This is a review of a nanobody design against a bacterial translation initiation factor, a protein that helps start protein synthesis; the chain shown may be only one domain of it. Every statement about structure or binding here comes from a model, and none has been measured.

The target sequence is: MAKLRIEKAGRGGKTVTVVDGLPRNEVFLRELLQELKRACGCGGAVRETAIELQGDLRDRVRDHLTGKGHAVKG

The starting nanobody is: QVQLQESGGGLVQAGGSLRLSCAVSGSSGESLSMDWYRQAPGKQRELVASLILGVMRLYADSVKGRFTITRDNAKNTVYLQMNSLKPEDTAVYYCHALYYDEYNPSKQVDYWGQGTQVTVSS

This is the structural model for those sequences.
């Protein structure tokens, strides 16, 4: 189950969307990151076993993941 | 306890084909991924192919178009079909699986097979 949350990054408090709970497979996470960056028009990175996207993108990420058949919380 | 047993490795000439099998036993649920890794002497182990959530097939760039991962659900067995083999494919091939932890579903547990040698001669 994918888990979405918001975090504030650094002293500036920039909002990031964190996608967690995904299978920790390096090829899968890398390819999903590229899909999400294109779908959301944002920057992002894989951090350990989570995907981190710049901005509050929970609605767009939820729509993309549920459209691919993933269960989403958050 | 999940156990993975590989078979099908061996010696093959360049341009040939080989099919690896990974029999899965002891599972109580569906895997998050079933994967093939390989490791050549003196090199880091690398991901070769993955079957994600039983449906999505992913491949390393070096094997795309030549290798195919499949699953036979009735036999609970995952296969790696390797075609157009090259000497560079010589490695020990490992079956790998990810499952949610039985007691903490926010954790994922790795299971590994013992490995099977594939040697591709020129």
């Amino acid at each position: 189950m994918a888990k979405l949350r918001i975090e504030k990054a650094g002293r500036g408090g920039k909002t990031v969307t964190v996608v967690d709970g995904l299978p920790r497979n390096e090829v899968f996470l890398r390819e999903l990151l590229q899909e999400l960056k294109r779908a959301c028009g944002c920057g992002g990175a894989v951090r350990e076993t989570a995907i981190e996207l710049q901005g509050d993108l929970r609605d767009r990420v939820r729509d993309h993941l549920t459209g691919k058949g993933h269960a989403v919380k958050g | 306890q999940v156990q993975l047993q590989e078979s099908g490795g061996g010696l093959v000439q360049a341009g040939g084909s080989l099919r690896l099998s990974c029999a899965v036993s002891g599972s109580s649920g569906e895997s998050l991924s079933m994967d093939w890794y390989r490791q050549a002497p003196g090199k880091q182990r690398e991901l070769v192919a993955s079957l994600i959530l039983g449906v999505m097939r992913l491949y390393a760039d070096s094997v795309k178009g030549r290798f195919t991962i499949t699953r036979d659900n009735a036999k609970n067995t995952v296969y790696l079909q390797m075609n157009s083999l090259k000497p560079e494919d010589t490695a020990v091939y490992y079956c790998h699986a990810l499952y949610y932890d039985e007691y903490n579903p926010s954790k994922q547990v790795d299971y590994w097979g013992q490995g099977t040698q594939v040697t591709v001669s020129s």

Residues are numbered sequentially along each chain. In the modelled complex, the nanobody sits over a target loop, G21 to N25, and the helix that follows it, which presents V27, F28, E31 and E35. In CDR1, L32 packs on target P23 and D35 hydrogen-bonds to N25. In CDR2, I52 covers N25 and F28, L53 meets P23, M56 rests on F28, L58 lies against V27 and F28, and S50 hydrogen-bonds to N25. Framework residue L47 adds contact with E26 and V27. In CDR3, L98 packs on R24, D110 forms a salt bridge with the same arginine, and Y100 hydrogen-bonds to the backbone of M1. Q108 does most in this loop: its side chain hydrogen-bonds to the backbone of L22 and R24, and its own backbone also bonds to R24.

In step 1, predicted binding is evaluated for L32M (CDR1), S50Y (CDR2) and L98Y (CDR3) together, which hurt it badly. The starting design remains the parent. It had L32 on P23, S50 bonded to N25 and L98 on R24; the model offers no trustworthy placement for the replacements. One possible reason is the bulk of tyrosine where a small serine sat, but the three substitutions are not separated.

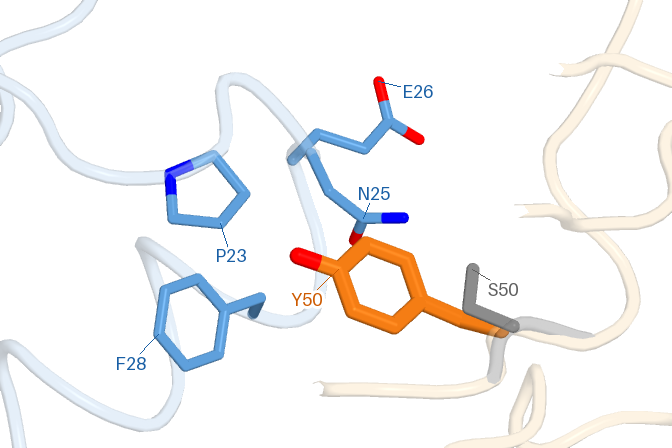
S50Y laid onto the earlier design's pose, near target residues P23, N25, E26 and F28, with the old side chain gray, the new one orange and the target blue. These views use one predicted model apiece and draw its polar contacts as dashes; the text counts only contacts that most of the models share.

Due to I52M and M56R, both in CDR2, the interaction in step 2 is predicted to be strongly reinforced. Both are carried forward in the new parent. M52 keeps the contacts with N25 and F28 and adds P23. R56 still packs on F28 and now forms salt bridges with E31 and E35. V55 gains H70, while L47 and L58 lose V27 and S50 loses its bond to N25. A positive side chain facing two acids likely contributes, though the pair is not tested apart.

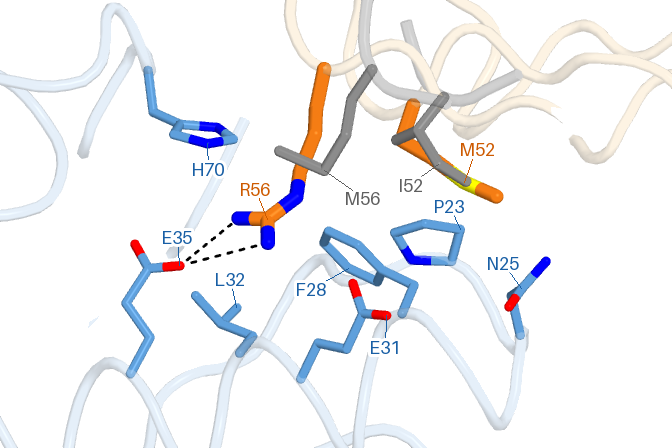
I52M and M56R, with target residues P23, N25, F28, E31, L32, E35 and H70.

Step 3 tries R56N in CDR2 and D110H in CDR3. Per the model, the pair probably impairs recognition of the target, and by a wide margin, so the parent stands. R56 had paired with E31 and E35, and D110 with R24; neither replacement has a reliable modelled position. Asparagine carries no charge to answer the two acids, which may be part of the loss.

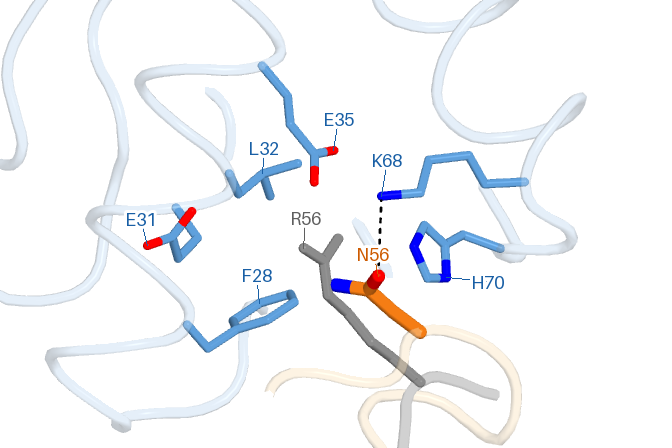
R56N, with target residues F28, E31, L32, E35, K68 and H70.

L32M in CDR1, L53P in CDR2 and V109I in CDR3 against the parent, on predicted binding: a large advantage to the parent, which is kept. Here the nanobody shifts in the model. M32 and P53 hold no lasting contact, where L32 had packed on P23 and L53 on P23 and H70. V109 only grazed R24, and I109 does the same. V55 and R56 also lose their packing, while L47 and S50 recover contacts seen in the starting design. Those returns evidently do not compensate; losing nonpolar cover over P23 may be why.

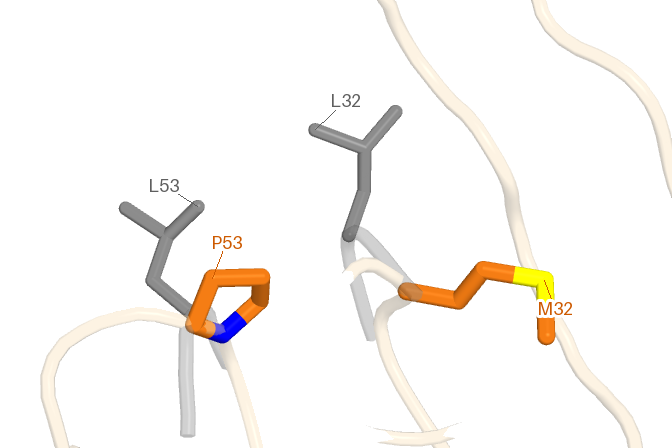
L53P and L32M, with the old binder laid onto the new pose and no target residue close enough to be drawn.

Should M52F, L53W and R56F, all in CDR2, be adopted in step 5, the target is expected to be held more weakly, so the parent stays. The loss is plain rather than large. F52 keeps its predecessor's contacts, and W53 spreads over A2, L22, P23, F28 and H70. F56 packs on F28 and H70 but cannot make the salt bridges R56 made with E31 and E35. Extra aromatic contact therefore seems not to repay the missing charge, although the set was changed as one.

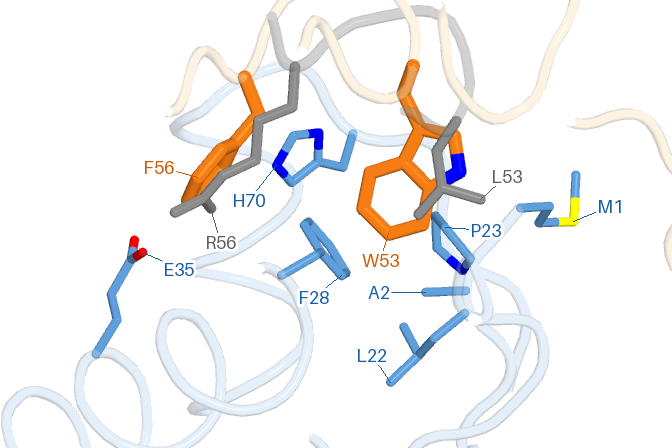
L53W and R56F, with target residues M1, A2, L22, P23, F28, E35 and H70.

Step 6 combines L53V and L58D in CDR2 with L98I in CDR3. Per the model, the set probably lowers affinity for the target, and greatly; the parent is unchanged. L53 had covered P23 and H70, L58 had met F28, and L98 had packed on P23 and R24. No dependable pose replaces them. The likeliest problem is D58, a charged side chain where a nonpolar one faced an aromatic ring.

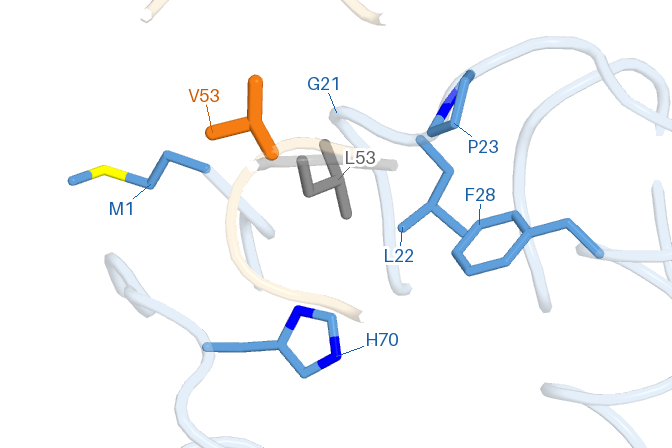
L53V laid onto the earlier design's pose, with target residues M1, G21, L22, P23, F28 and H70.

In step 7, predicted binding is evaluated for L58V in CDR2 with Y100F and V109G in CDR3, which hurt it badly. None is kept. L58 had packed on F28; Y100 made only marginal contact with G21 and L22, as V109 did with R24. The variant's pose is too uncertain to read, and such modest old contacts do not explain so large a loss.

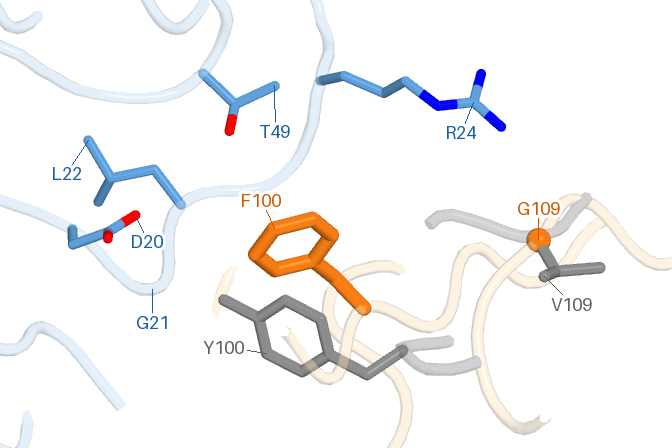
Y100F and V109G laid onto the earlier design's pose, with target residues D20, G21, L22, R24 and T49.

Due to L32I in CDR1, R56P in CDR2 and D110E in CDR3, the predicted interaction in step 8 is severely undermined, and the parent holds. L32 had packed on P23, R56 had bridged E31 and E35, and D110 had bridged R24. The new side chains cannot be placed with confidence. Proline removes the positive charge at position 56, a plausible cause; glutamate at least preserves the sign of charge at 110.

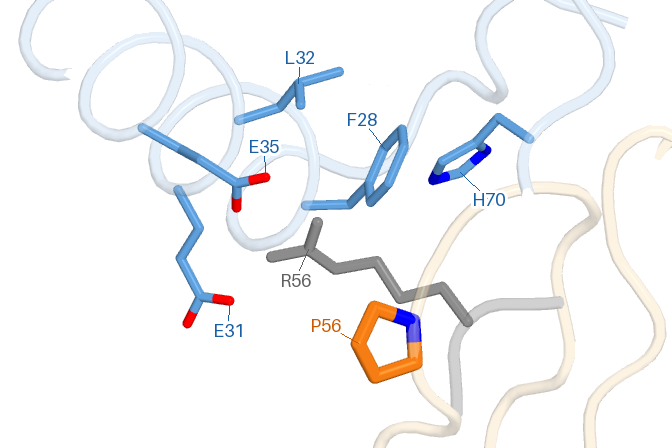
R56P laid onto the earlier design's pose, with target residues F28, E31, L32, E35 and H70.

Step 9 brings L32V in CDR1, L53V in CDR2 and L98K in CDR3. Per the model, these probably impair recognition of the target, again heavily, and the parent remains. The three leucines had gathered around P23, with L53 also on H70 and L98 also on R24. The model does not settle on a pose without them. K98 would bring a positive charge towards R24, which may repel it.

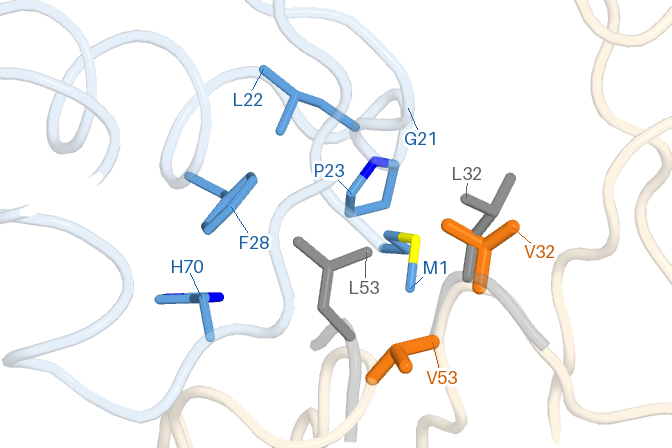
L53V and L32V laid onto the earlier design's pose, with target residues M1, G21, L22, P23, F28 and H70.

L53Y, V55E and R56S, a run of CDR2 changes, against the parent on predicted binding: a large advantage to the parent, which carries on. L53 had packed on P23 and H70, V55 on G69 and H70, and R56 had held F28, E31 and E35. What the new residues touch is unclear. Serine gives up the charge that met the acids, one likely reason among three entangled changes.

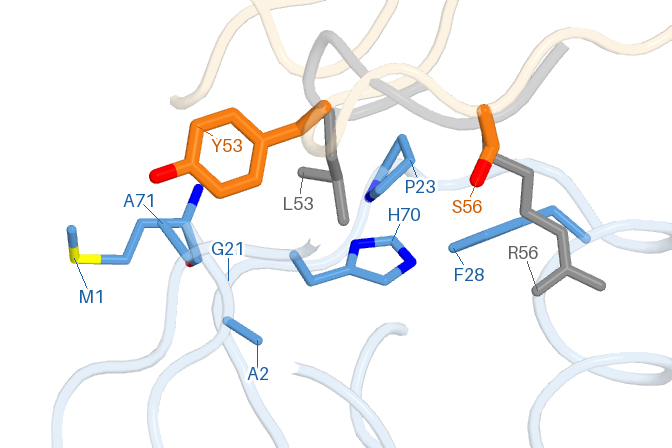
L53Y and R56S laid onto the earlier design's pose, with target residues M1, A2, G21, P23, F28, H70 and A71.

Should L98W and Q108W, both in CDR3, be adopted in step 11, the target is expected to be held far more weakly. The parent stays. L98 had packed on P23 and R24; Q108 had packed on both too, while its side chain bonded to the backbone of L22 and R24. The tryptophans have no credible modelled placement. W108 is largely nonpolar and a poor substitute for glutamine's hydrogen bonding, which may matter here.

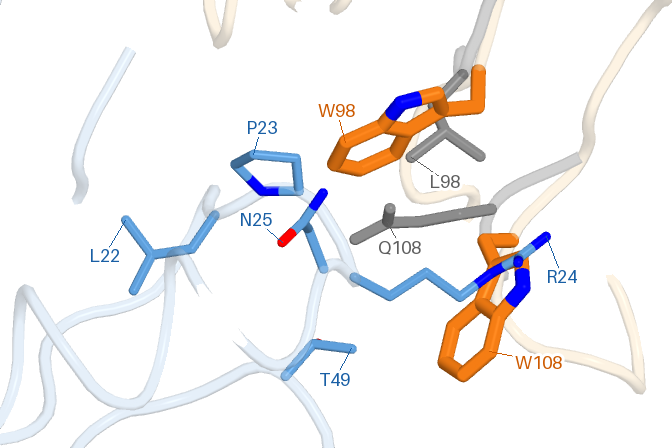
Q108W and L98W laid onto the earlier design's pose, with target residues L22, P23, R24, N25 and T49.

Step 12 joins R56L in CDR2 to Y100S and Q108D in CDR3. Per the model, the trio probably lowers affinity for the target by a large amount, and nothing is carried forward. R56 had supplied the salt bridges to E31 and E35, Q108 the bonds to L22 and R24, and Y100 only a light touch on G21 and L22. The variant's contacts cannot be read. Leucine's lack of charge opposite two acids is a reasonable suspect, but not an isolated one.

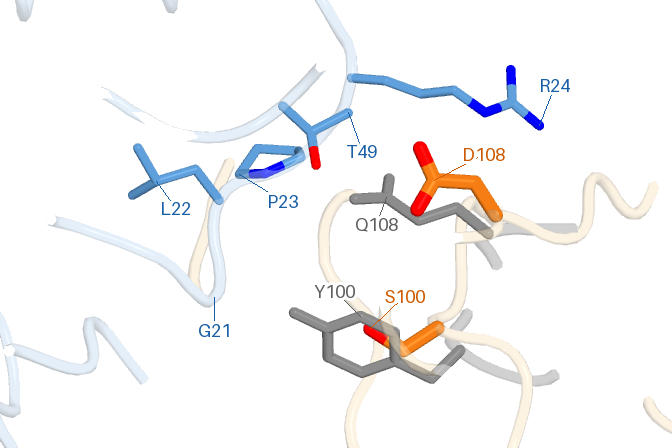
Q108D and Y100S laid onto the earlier design's pose, with target residues G21, L22, P23, R24 and T49.

In step 13, predicted binding is evaluated for V109P and D110T, neighbours in CDR3, which neither help nor hurt it appreciably. The parent is retained. P109 has no steady contact, and T110 only brushes R24, where D110 had formed a salt bridge. Elsewhere, E30 gains packing on M1 and a hydrogen bond to its backbone, and L53 reaches F28. These gains may offset the lost charge pairing.

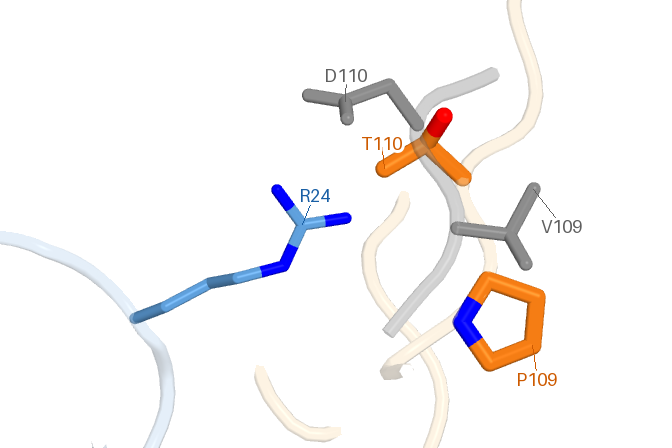
D110T and V109P, with target residue R24.

Due to S33Y in CDR1 and L98I in CDR3, the predicted interaction in step 14 is badly undermined, so the parent stays. S33 had barely met P23, while L98 had packed on P23 and R24. The model gives no firm position for either new residue. Tyrosine is much larger than serine and may crowd this spot, but L98I could equally be responsible.

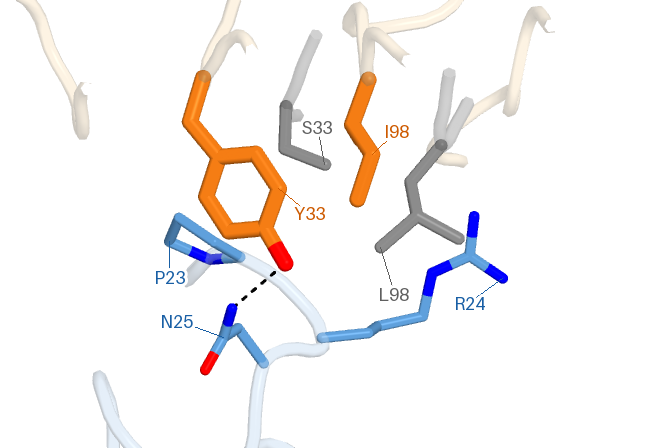
S33Y and L98I, with target residues P23, R24 and N25.

Step 15 takes S31V in CDR1, G54D in CDR2 and Y100R in CDR3. Per the model, they probably enhance recognition of the target, a plain gain, and all three enter the new parent. Neither position 31 nor 54 has steady contact before or after. Y100 had only grazed G21 and L22, and R100 sits near K3, a like charge that should be unhelpful. E30 gains a hydrogen bond to the backbone of M1, and L58 regains V27. Those may help, but the contacts do not fully explain the result.

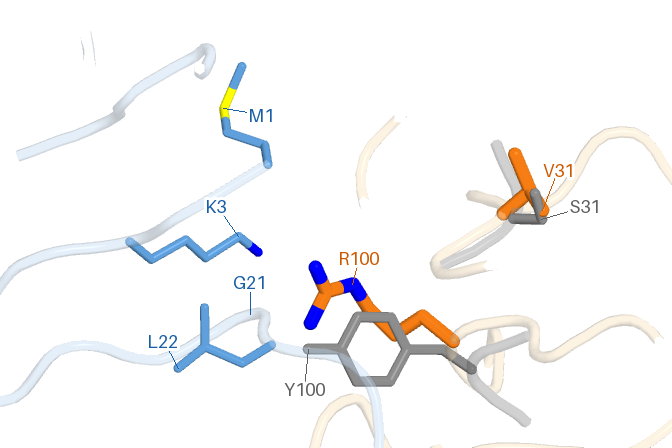
Y100R and S31V, with target residues M1, K3, G21 and L22.

L58P in CDR2 with Q108R and D110E in CDR3 against the parent, on predicted binding: a large advantage to the parent, which is kept. L58 had packed on V27, Q108 had bonded to L22 and R24, and D110 had bridged R24. The replacements cannot be located reliably. R108 would place a positive charge near R24, a probable source of repulsion.

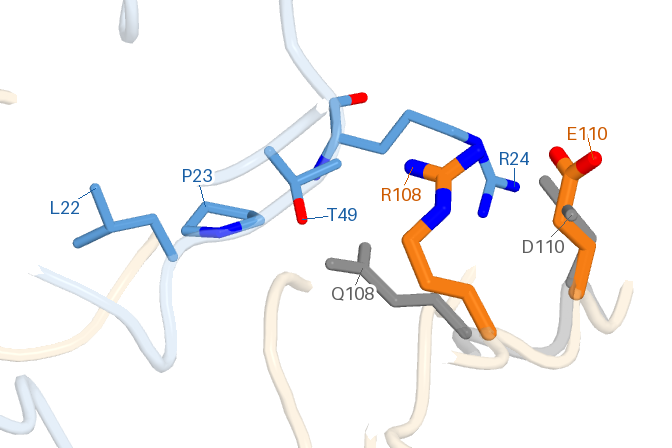
Q108R and D110E laid onto the earlier design's pose, with target residues L22, P23, R24 and T49.

Should L32I in CDR1 and R100K in CDR3 be adopted in step 17, the target is expected to be held far more weakly; the parent remains. I32 still packs on P23, and K100 leaves the neighbourhood of K3 without finding a steady partner. The nanobody shifts, however: L53 loses P23 and H70, and E30 loses M1, while L47 and S50 return to E26, V27 and N25. The lost nonpolar packing at L53 may weigh most, but why such mild substitutions move the pose is unclear.

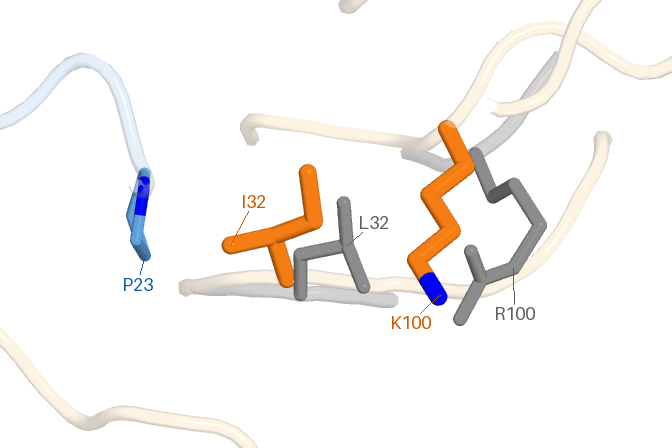
L32I and R100K, with the old binder laid onto the new pose and target residue P23 drawn.

Step 18 sets L53S in CDR2 beside L98A and D110E in CDR3. Per the model, the set probably lowers affinity for the target, once more by a large amount, and the parent is unchanged. L53 had covered P23 and H70, L98 had packed on R24, and D110 had bridged it. No convincing pose emerges. Serine and alanine offer much less nonpolar surface than leucine, which likely contributes.

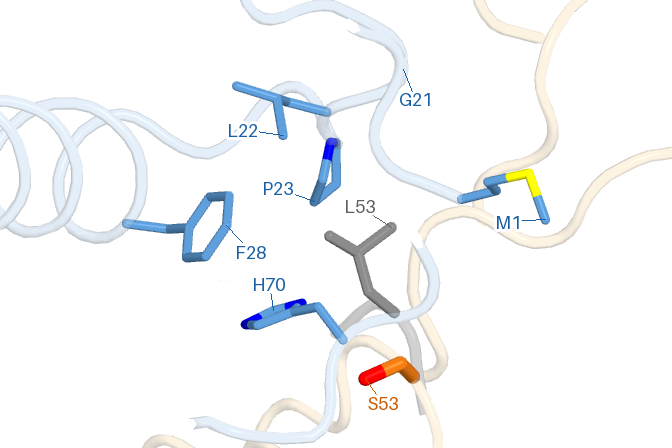
L53S laid onto the earlier design's pose, with target residues M1, G21, L22, P23, F28 and H70.

The best design overall is therefore the one from step 15, predicted to bind far better than the start. It carries S31V, I52M, G54D, M56R and Y100R: QVQLQESGGGLVQAGGSLRLSCAVSGSSGEVLSMDWYRQAPGKQRELVASLMLDVRRLYADSVKGRFTITRDNAKNTVYLQMNSLKPEDTAVYYCHALYRDEYNPSKQVDYWGQGTQVTVSS

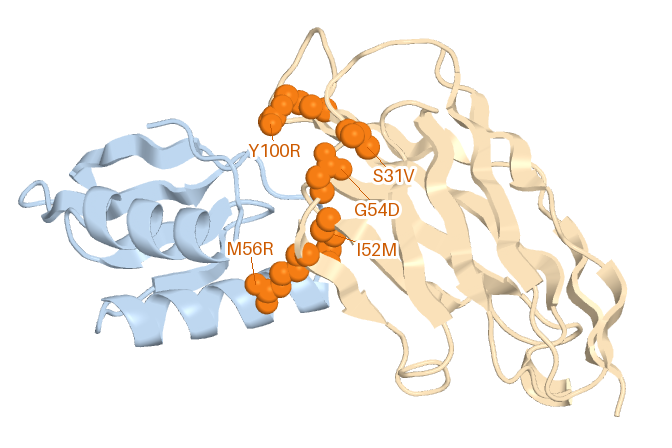
The whole final complex, target pale blue and binder pale orange, with the side chains that differ from the start as orange spheres.

What the predictions favor for this target is a nonpolar patch with charge and hydrogen bonding at its edges. On the binder, L32, L53 and L98 cover P23, R24 and H70, while M52 and L58 serve the helix side at V27 and F28. Leucine is the safest choice at 32, 53, 58 and 98: every replacement tried there appears in a losing set, including close relatives such as valine and isoleucine, though always alongside other changes. M52 arrives in a winning pair, so its own share is unknown.

Position 56 favors arginine, which packs on F28 and can pair with nearby acids; the final model keeps the salt bridge to E35. Asparagine, serine, proline, leucine and phenylalanine all lack that charge, and all occur in weaker variants. Q108 is best kept as a polar, uncharged side chain able to hydrogen-bond to the backbone of L22 and R24; tryptophan, aspartate and arginine all fall in losing sets.

D110 is less clear. Its salt bridge with R24 looks useful, yet threonine is tolerated alongside V109P, while glutamate appears only in losing company. R100 belongs to a successful trio despite sitting near K3, so it is worth keeping without claiming to know why. The predictions advise against adding positive charge beside R24, placing acids against the nonpolar helix face, or putting tyrosine at 33 or 50, with the caveat that none of these was tested alone.